# Edits to a nanobody against a Knr4/Smi1-like domain

The target was a Knr4/Smi1-like domain-containing protein, and the binder was a nanobody of 115 residues.

Target sequence: MATLDDITALLGEPRFHWSDPAPWDRLEQELGVRFPADFREIADAYGPILINGQVSLDHPGHATRNLGETIKEEIGFWLEEDADQENIPSRAGALPGELLPVATGSQGETVFLRVPESPSEPWAVGVHEWDSFSFVLHEKPFGDWLLAYLKNEDATMYSSESEPGRPFYEPTK

Starting nanobody: QLQLVESGGGLVQAGGSMRLSCAASRNTSDYINGWHRQAPGKQRELVAKIEADVVHYADSVKGRFTISRDNTKNTVYLQMNSLKVEDTAVYYCAAKNPFKSRRYWGQGTQVTVSS

The predicted pose of the binder on its target:
């Protein structure tokens, strides 16, 4: 399982370092889930960022790049009749077995966490692409998925320019 | 609230040319803009898209179709040359903020290519 140090070694030093659990507590209570520790740790360390100019990740404590608002907006979209054309294999939402949309990609991607069927089951990462109307489920934790993405390994997502250079991020505002 | 309206479709002979237009109700220069098409009984498929100045084409239309954008008129174009009968479809323009899953679609315009 990838650690925060593994992510930091490739993506660079985080600069956000959120320490107040209250925004997570409120979001988790509202959704009825407990986010996996690796997702929460990465989001707290880095905050709202754009990775490789592609992957947008928000934070529940941020005023304008609020993860909770992003999740609600994305669930709302995916439950609309028009979204049926986008083909995801499970309902968008926060219930067991559902697909919880947590990030988006600039090439038309939506990144989901598949909510476990029970607390003992693992989380997974689903990626939907608009261009192909396709969905791929990666049976790995978010940290492992993100590390694969940063290494240009099988994560369904990577830059079409595929530069051999080091991955990077920028804070979003 | 973003509205897209296609125009320019109709009947054309194989080998002919046609230009489709997609007028947006407001500026979409920061969006992914594109054209999709849907033939009867088939799934809607991407034809072309443009994000900033980067363009992509489906293999079936590469070299024959050109997407372009005029941001001063909030309009996206699809120039279709060397049309084939298999290009017959309803063509939809689309726009998407690259960081949100929501897509905006026009009502569609019929393109019919006769032999």
């Amino acid at each position: 399982m990838a650690t925060l140090d593994d992510i930091t070694a490739l993506l660079g030093e985080p600069r956000f370092h959120w320490s107040d659990p209250a925004p997570w507590d409120r979001l988790e209570q509202e959704l009825g889930v407990r986010f996996p520790a690796d997702f929460r740790e990465i989001a707290d360390a880095y905050g709202p960022i754009l990775i490789n100019g592609q992957v947008s990740l928000d934070h529940p404590g941020h005023a304008t790049r609020n993860l909770g608002e992003t999740i609600k907006e994305e669930i709302g979209f995916w439950l609309e009749e028009d979204a049926d054309q986008e083909n995801i294999p499970s309902r968008a939402g926060a219930l067991p077995g559902e697909l919880l949309p947590v990030a988006t990609g600039s090439q038309g991607e939506t990144v989901f966490l598949r909510v476990p069927e029970s607390p003992s089951e693992p989380w997974a990462v689903g990626v939907h692409e608009w261009d192909s109307f396709s969905f791929v489920l990666h049976e790995k934790p978010f940290g492992d998925w993100l590390l694969a993405y940063l290494k240009n390994e099988d994560a369904t997502m990577y830059s079409s320019e595929s530069e051999p250079g080091r991955p990077f991020y920028e804070p979003t505002k | 609230q973003l509205q897209l309206v296609e125009s320019g479709g109709g009947l054309v002979q194989a080998g002919g040319s046609m230009r489709l237009s997609c007028a947006a109700s407001r500026n979409t220069s920061d969006y992914i803009n594109g054209w999709h098409r849907q033939a009867p009984g088939k799934q809607r498929e991407l034809v072309a898209k443009i994000e900033a100045d980067v363009v992509h084409y489906a293999d079936s239309v590469k070299g024959r179709f050109t997407i372009s954008r005029d941001n001063t008129k909030n309009t996206v174009y699809l120039q279709m040359n060397s049309l084939k009968v298999e290009d017959t479809a309803v063509y939809y323009c689309a726009a998407k903020n690259p960081f949100k899953s929501r897509r905006y679609w026009g009502q569609g315009t019929q393109v019919t290519v006769s032999s």

The site on the target combined a helical stretch bearing Glu73, Glu74, Phe77 and Trp78, strand residues including Leu50, Ser56, Thr104 and Thr110, and loop residues including Glu80, Ser106, Gln107, Trp130 and Asp131. The nanobody met this acidic, partly aromatic surface mainly through its third complementarity-determining region (CDR3). Residues are numbered sequentially along each chain, not by an antibody scheme.

Every structure and every effect on binding was a computational judgement, and none was measured. Each step edited the best design up to that point, called the working design, and was compared with it.

1. Introducing glutamate in place of Asn97 in CDR3 was predicted to raise binding. Neither side chain held a steady contact with the target, so no direct interaction explained the gain. Nearby, the binder's Phe99 picked up contacts with target Gln54 and Gly105, while its Pro98 eased away from target Ser106, which suggested a small resettling of the loop. Glu97 was carried forward.

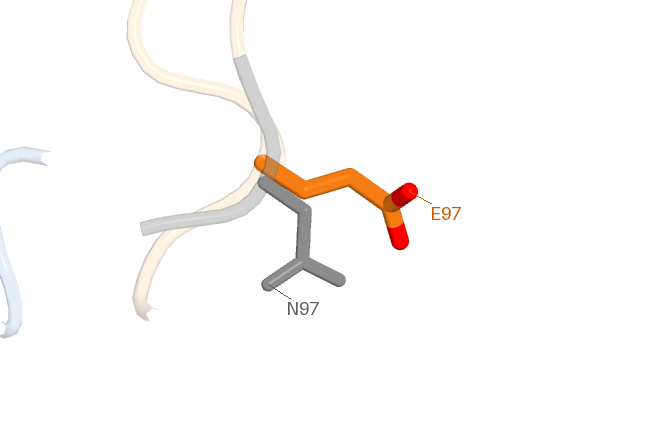
Glutamate in place of Asn97, with the old side chain gray and the new one orange; target residues, blue in close-ups, are too distant to appear here. Only one of the repeated predictions is pictured each time, with dashes for its possible hydrogen bonds; the description keeps to bonds found in a majority of the models.

2. With lysine in place of Ser101, the binder was predicted to fall far short of the working design. The serine had lain against target Phe77 and Trp78, hydrogen bonding to target Glu74 and Thr110, with its backbone also bonded to Glu74. The variant could not be placed reliably on the target. A long side chain probably could not use a niche suited to a small hydroxyl group, even with an opposite charge close by. Ser101 stayed.

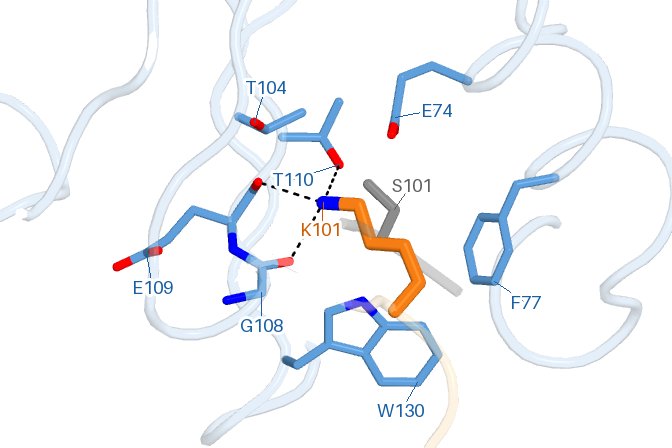
Lysine in place of Ser101, with target Glu74, Phe77, Thr110 and Trp130.

3. Swapping in lysine for both Glu51 in CDR2 and Arg103 in CDR3 left predicted binding about the same. Glu51 had hydrogen bonded to target Gln107, which its replacement only grazed. Arg103 had formed a salt bridge with target Glu86 and a hydrogen bond to the backbone of target Gly108; lysine kept only its contact with target Trp130. The lost polar contacts seemed either dispensable or offset by other shifts. Neither edit was kept.

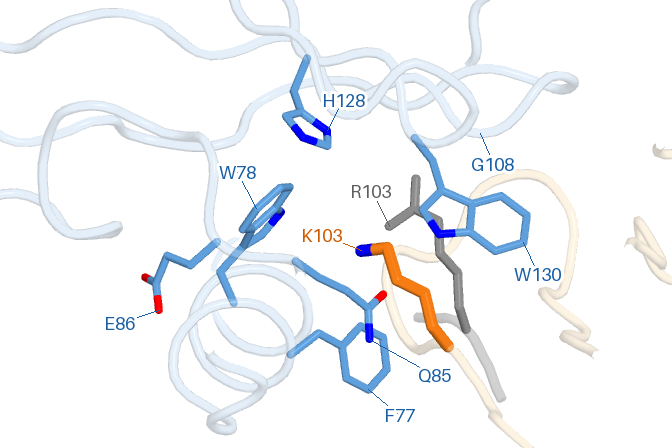
Lysine in place of Arg103, with target Glu86, Gly108 and Trp130.

4. The change to leucine in place of Lys96 and arginine in place of Ser101 hurt predicted binding severely. Position 96 moved from target Trp130 to target Gln107. The arginine formed a salt bridge with target Glu74 but lacked the serine's hydrogen bond to target Thr110. Its neighbours suffered too: binder Phe99 lost its backbone bond to target Thr104, and binder Lys100 its salt bridge to target Glu73. Bulk at 101 may have displaced the loop, although the leucine could have contributed. Both edits were dropped.

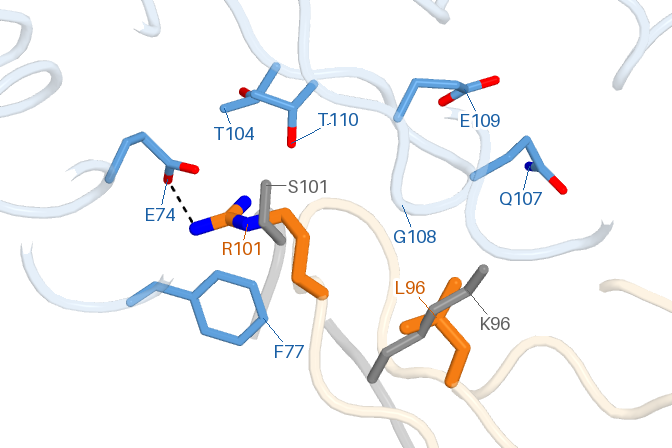
Arginine in place of Ser101 and leucine in place of Lys96, with target Glu74, Phe77, Gln107 and Thr110.

5. Introducing glutamine in place of Lys96 and serine in place of Lys100 raised computed binding. Whereas Lys96 had leaned on target Trp130, the neutral glutamine settled against target Gln107 and Gly108. The serine gave up the salt bridge to target Glu73 and only brushed the surface. Elsewhere, the backbone of binder Ser101 gained a hydrogen bond to target Trp130, and binder Arg103 gained a salt bridge to target Asp131 while losing its bond to target Gly108. The loop as a whole may have fitted better, but neither edit could be credited alone. Both joined the working design.

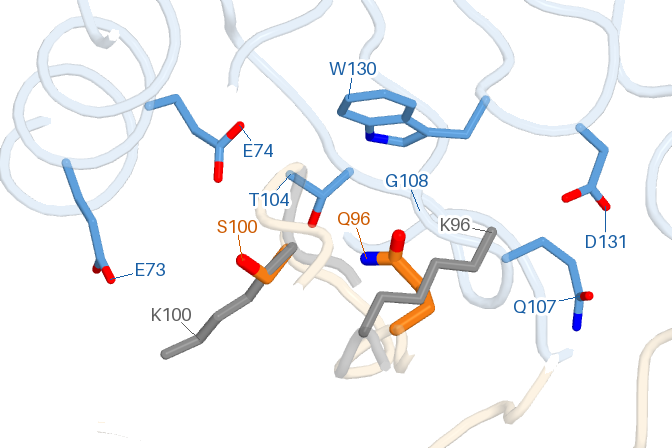
Glutamine in place of Lys96 and serine in place of Lys100, with target Glu73, Gln107, Gly108 and Trp130.

6. With glycine in place of Ser101 and lysine in place of Arg103, the modelled binder appeared to underperform the working design by a wide margin. No dependable arrangement of the complex emerged. Glycine lacks the hydroxyl that had bonded to target Glu74 and Thr110, and it makes a backbone more flexible. Since lysine at 103 had been tolerated in step 3, the glycine was the likelier cause, though Arg103 now had a different partner, target Asp131. The variant was set aside.

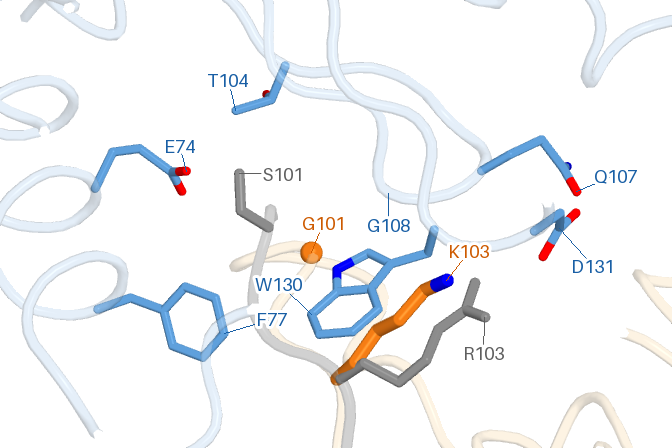
Glycine in place of Ser101 and lysine in place of Arg103, overlaid on the working design's pose, with target Glu74, Phe77, Trp130 and Asp131.

7. Swapping in glycine for Ser100 and glutamine for Arg102 was predicted to leave a much weaker binder. Position 100 remained in only glancing contact. The glutamine still rested on target Phe77, but without a charge it could not keep the salt bridge to target Glu80. The bonds to target Trp130 and Asp131 acquired in step 5 also disappeared. The missing charge, a looser backbone, or both could have been responsible, and neither edit was retained.

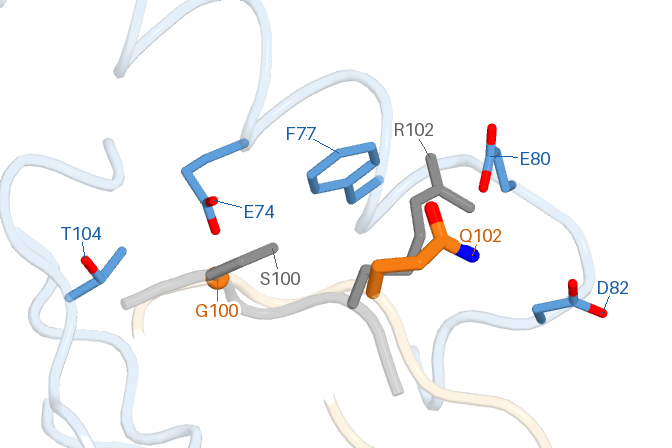
Glycine in place of Ser100 and glutamine in place of Arg102, with target Glu74, Phe77, Glu80 and Thr104.

8. The change to tyrosine in place of Glu51 and valine in place of Arg103 hurt modelled binding. The tyrosine found no steady partner, so the glutamate's hydrogen bond to target Gln107 was lost. Valine still touched target Trp130 but could not pair with target Asp131. Step 3 had altered the same positions without evident cost while keeping 103 positive, which hinted that this charge mattered. The working design was unchanged.

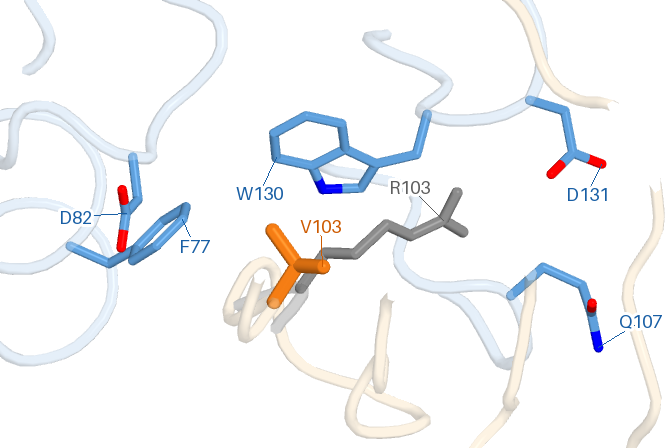
Valine in place of Arg103, with target Gln107, Trp130 and Asp131.

9. Introducing serine in place of Pro98 was predicted to leave binding essentially intact. The proline had only skimmed target Gly105 and Ser106, whereas the serine sat against Ser106 and hydrogen bonded to its backbone. Binder Arg103 also gained a bond to the backbone of target Gln107. New hydrogen bonds must repay the cost of displacing water, and here perhaps the loss of proline's rigidity as well. Pro98 was retained.

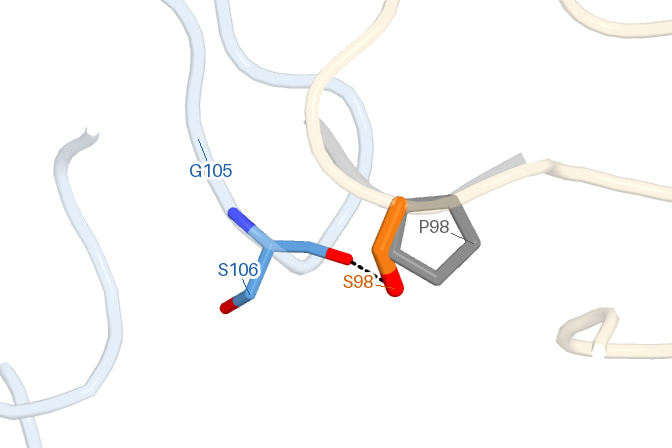
Serine in place of Pro98, with target Gly105 and Ser106.

10. With leucine in place of both Ile32 in CDR1 and Ser101, the binder was computed to lag far behind the working design. Leu32 kept the contact with target Gln107 and added one with target Trp130. Leu101 pressed against target Glu74, Phe77 and Thr104 but made none of the serine's hydrogen bonds. Covering a carboxylate with a nonpolar group is usually costly, so position 101 was the more plausible source of the loss. Both edits were discarded.

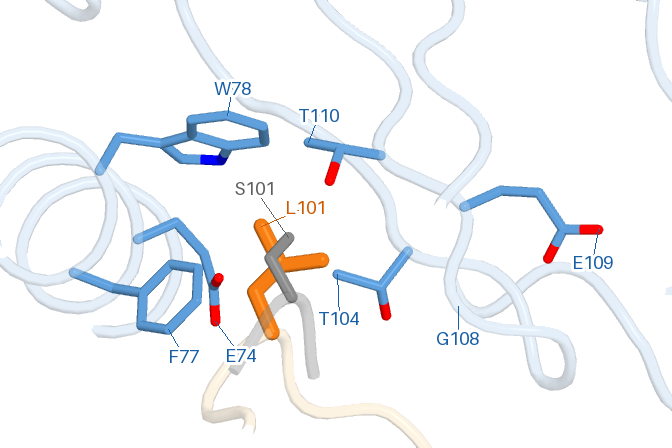
Leucine in place of Ser101, with target Glu74, Phe77, Thr104 and Thr110.

11. Swapping in arginine for Ser101, this time alone, left a far weaker predicted binder. The arginine again formed a salt bridge with target Glu74 and touched target Phe77. However, the serine's hydrogen bonds to target Glu74, Thr110 and Trp130 were gone, and binder Gln96 came away from target Gln107 and Gly108. Together with the lysine, glycine and leucine variants, this implied that the position needed both small size and a hydrogen-bonding group. Ser101 again stayed.

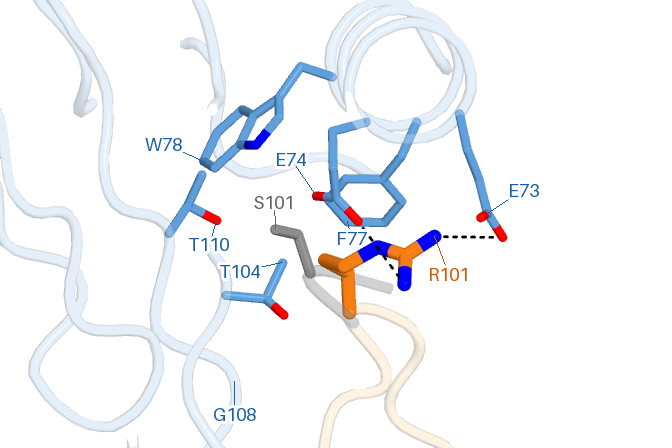
Arginine in place of Ser101, with target Glu74, Phe77, Trp78 and Thr110.

12. The change to aspartate in place of Ser100 and threonine in place of Arg103 sharply reduced expected binding. The variant's position on the target was too uncertain for contacts to be assigned. In the working design's geometry, the aspartate would lie near target Glu73 and Glu74, while the threonine would forfeit the salt bridge to target Asp131. Both edits made the loop more negative, which probably suited the acidic surface poorly. Neither was kept.

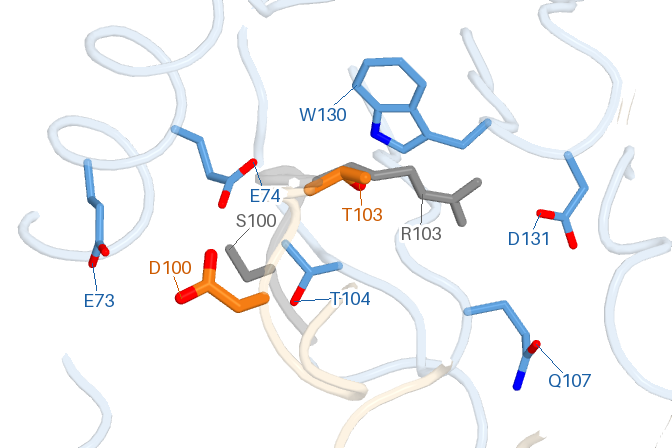
Aspartate in place of Ser100 and threonine in place of Arg103, overlaid on the working design's pose, with target Glu73, Glu74, Trp130 and Asp131.

13. Introducing lysine in place of both Ser100 and Arg102 was predicted to strengthen binding. Lys100, the starting residue, restored the salt bridge to target Glu73 that serine could not make. Lys102 did what the arginine had done, lying on target Phe77 and pairing with target Glu80. Binder Arg103 gained a bond to the backbone of target Gln107, while binder Ser101 lost contact with target Trp78. The recovered salt bridge was the simplest explanation, though it was not tested alone, and it suggested that step 5 had owed more to Gln96 than to Ser100. Both lysines were carried forward.

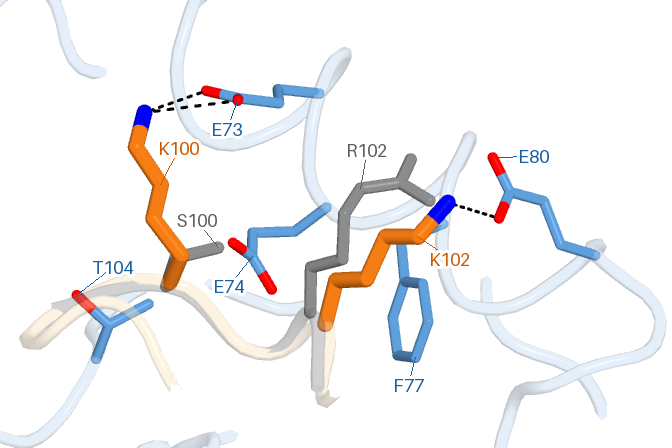
Lysine in place of Ser100 and Arg102, with target Glu73, Phe77 and Glu80.

14. With histidine in place of Gln96 and tyrosine in place of Phe99, the binder was predicted to underperform the working design. The histidine touched target Gln107 but no longer Gly108. The tyrosine preserved the phenylalanine's contacts, including those with target Leu50, Gln54 and Ser56, and added a hydrogen bond to the backbone of target Gly53. Meanwhile, binder Arg103 lost its salt bridge to target Asp131. That loss, a poorer fit at 96 or the cost of burying a hydroxyl may have outweighed the new bond. The pair was dropped.

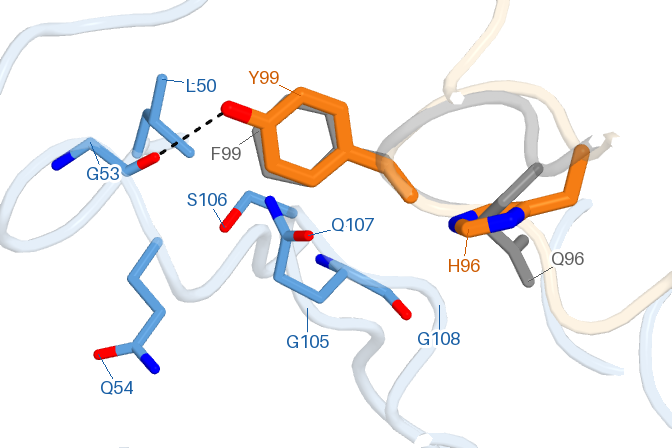
Tyrosine in place of Phe99 and histidine in place of Gln96, with target Leu50, Gly53, Gln54, Gln107 and Gly108.

15. Swapping in lysine for Glu51 and histidine for Phe99 was expected to leave a much weaker binder. Position 51 again lost its hydrogen bond to target Gln107. The smaller, more polar histidine ring hydrogen bonded to target Thr104 but no longer reached target Leu50 or Gln54, and binder Gln96 and Arg103 both lost contacts with target Gln107. Because Lys51 had been tolerated in the pairing of step 3, the missing phenyl ring was the likelier cause. Neither edit was adopted.

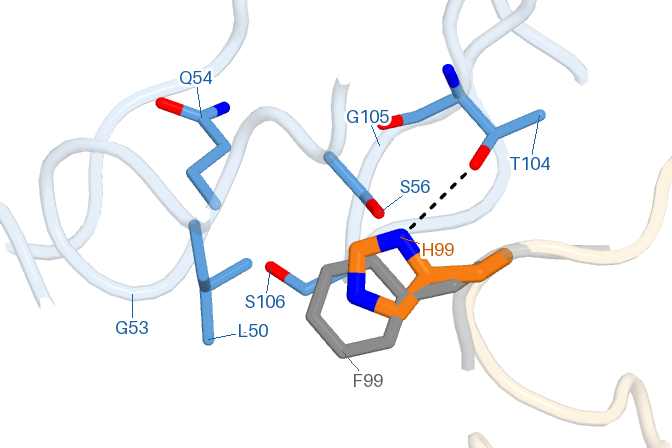
Histidine in place of Phe99, with target Leu50, Gln54, Ser56 and Thr104.

The best design overall was that of step 13, with glutamine in place of the starting Lys96, glutamate in place of Asn97 and lysine in place of Arg102. It was predicted to bind far better than the starting nanobody, and its interface was modelled with confidence.

Final nanobody: QLQLVESGGGLVQAGGSMRLSCAASRNTSDYINGWHRQAPGKQRELVAKIEADVVHYADSVKGRFTISRDNTKNTVYLQMNSLKVEDTAVYYCAAQEPFKSKRYWGQGTQVTVSS

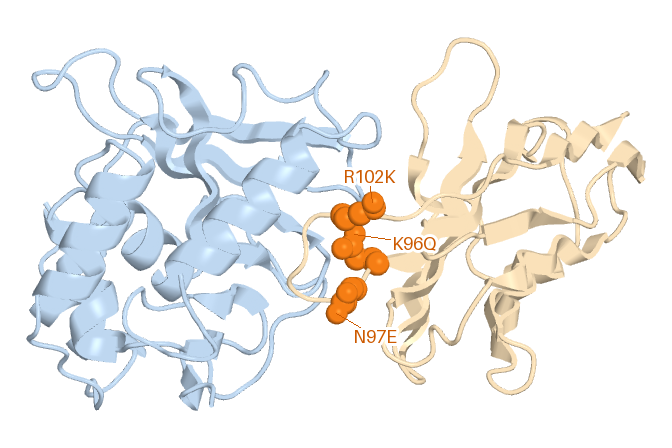
The whole final complex, with the target pale blue, the binder pale orange and the side chains that differ from the start as orange spheres.

For this target, the predictions favored an interface carried by binder residues 99 to 103. At 99 they favored phenylalanine, a nonpolar ring spanning target Leu50, Gln54 and Ser56. At 101 they favored serine, small and able to bond to target Glu74 and Thr110. Around it they favored long, positive side chains at 100, 102 and 103, facing target Glu73, Glu80 and Asp131, with the last two also resting on target Phe77 and Trp130. In support, the binder did best with glutamine at 96 and glutamate at 97, while 98 accepted proline or serine.

The predictions argued most strongly against replacing binder Ser101, since every variant that did so fared far worse. On the less direct evidence of paired edits, they also argued against histidine at 99, glycine or an acid at 100, and removal of the positive charge at 102 or 103.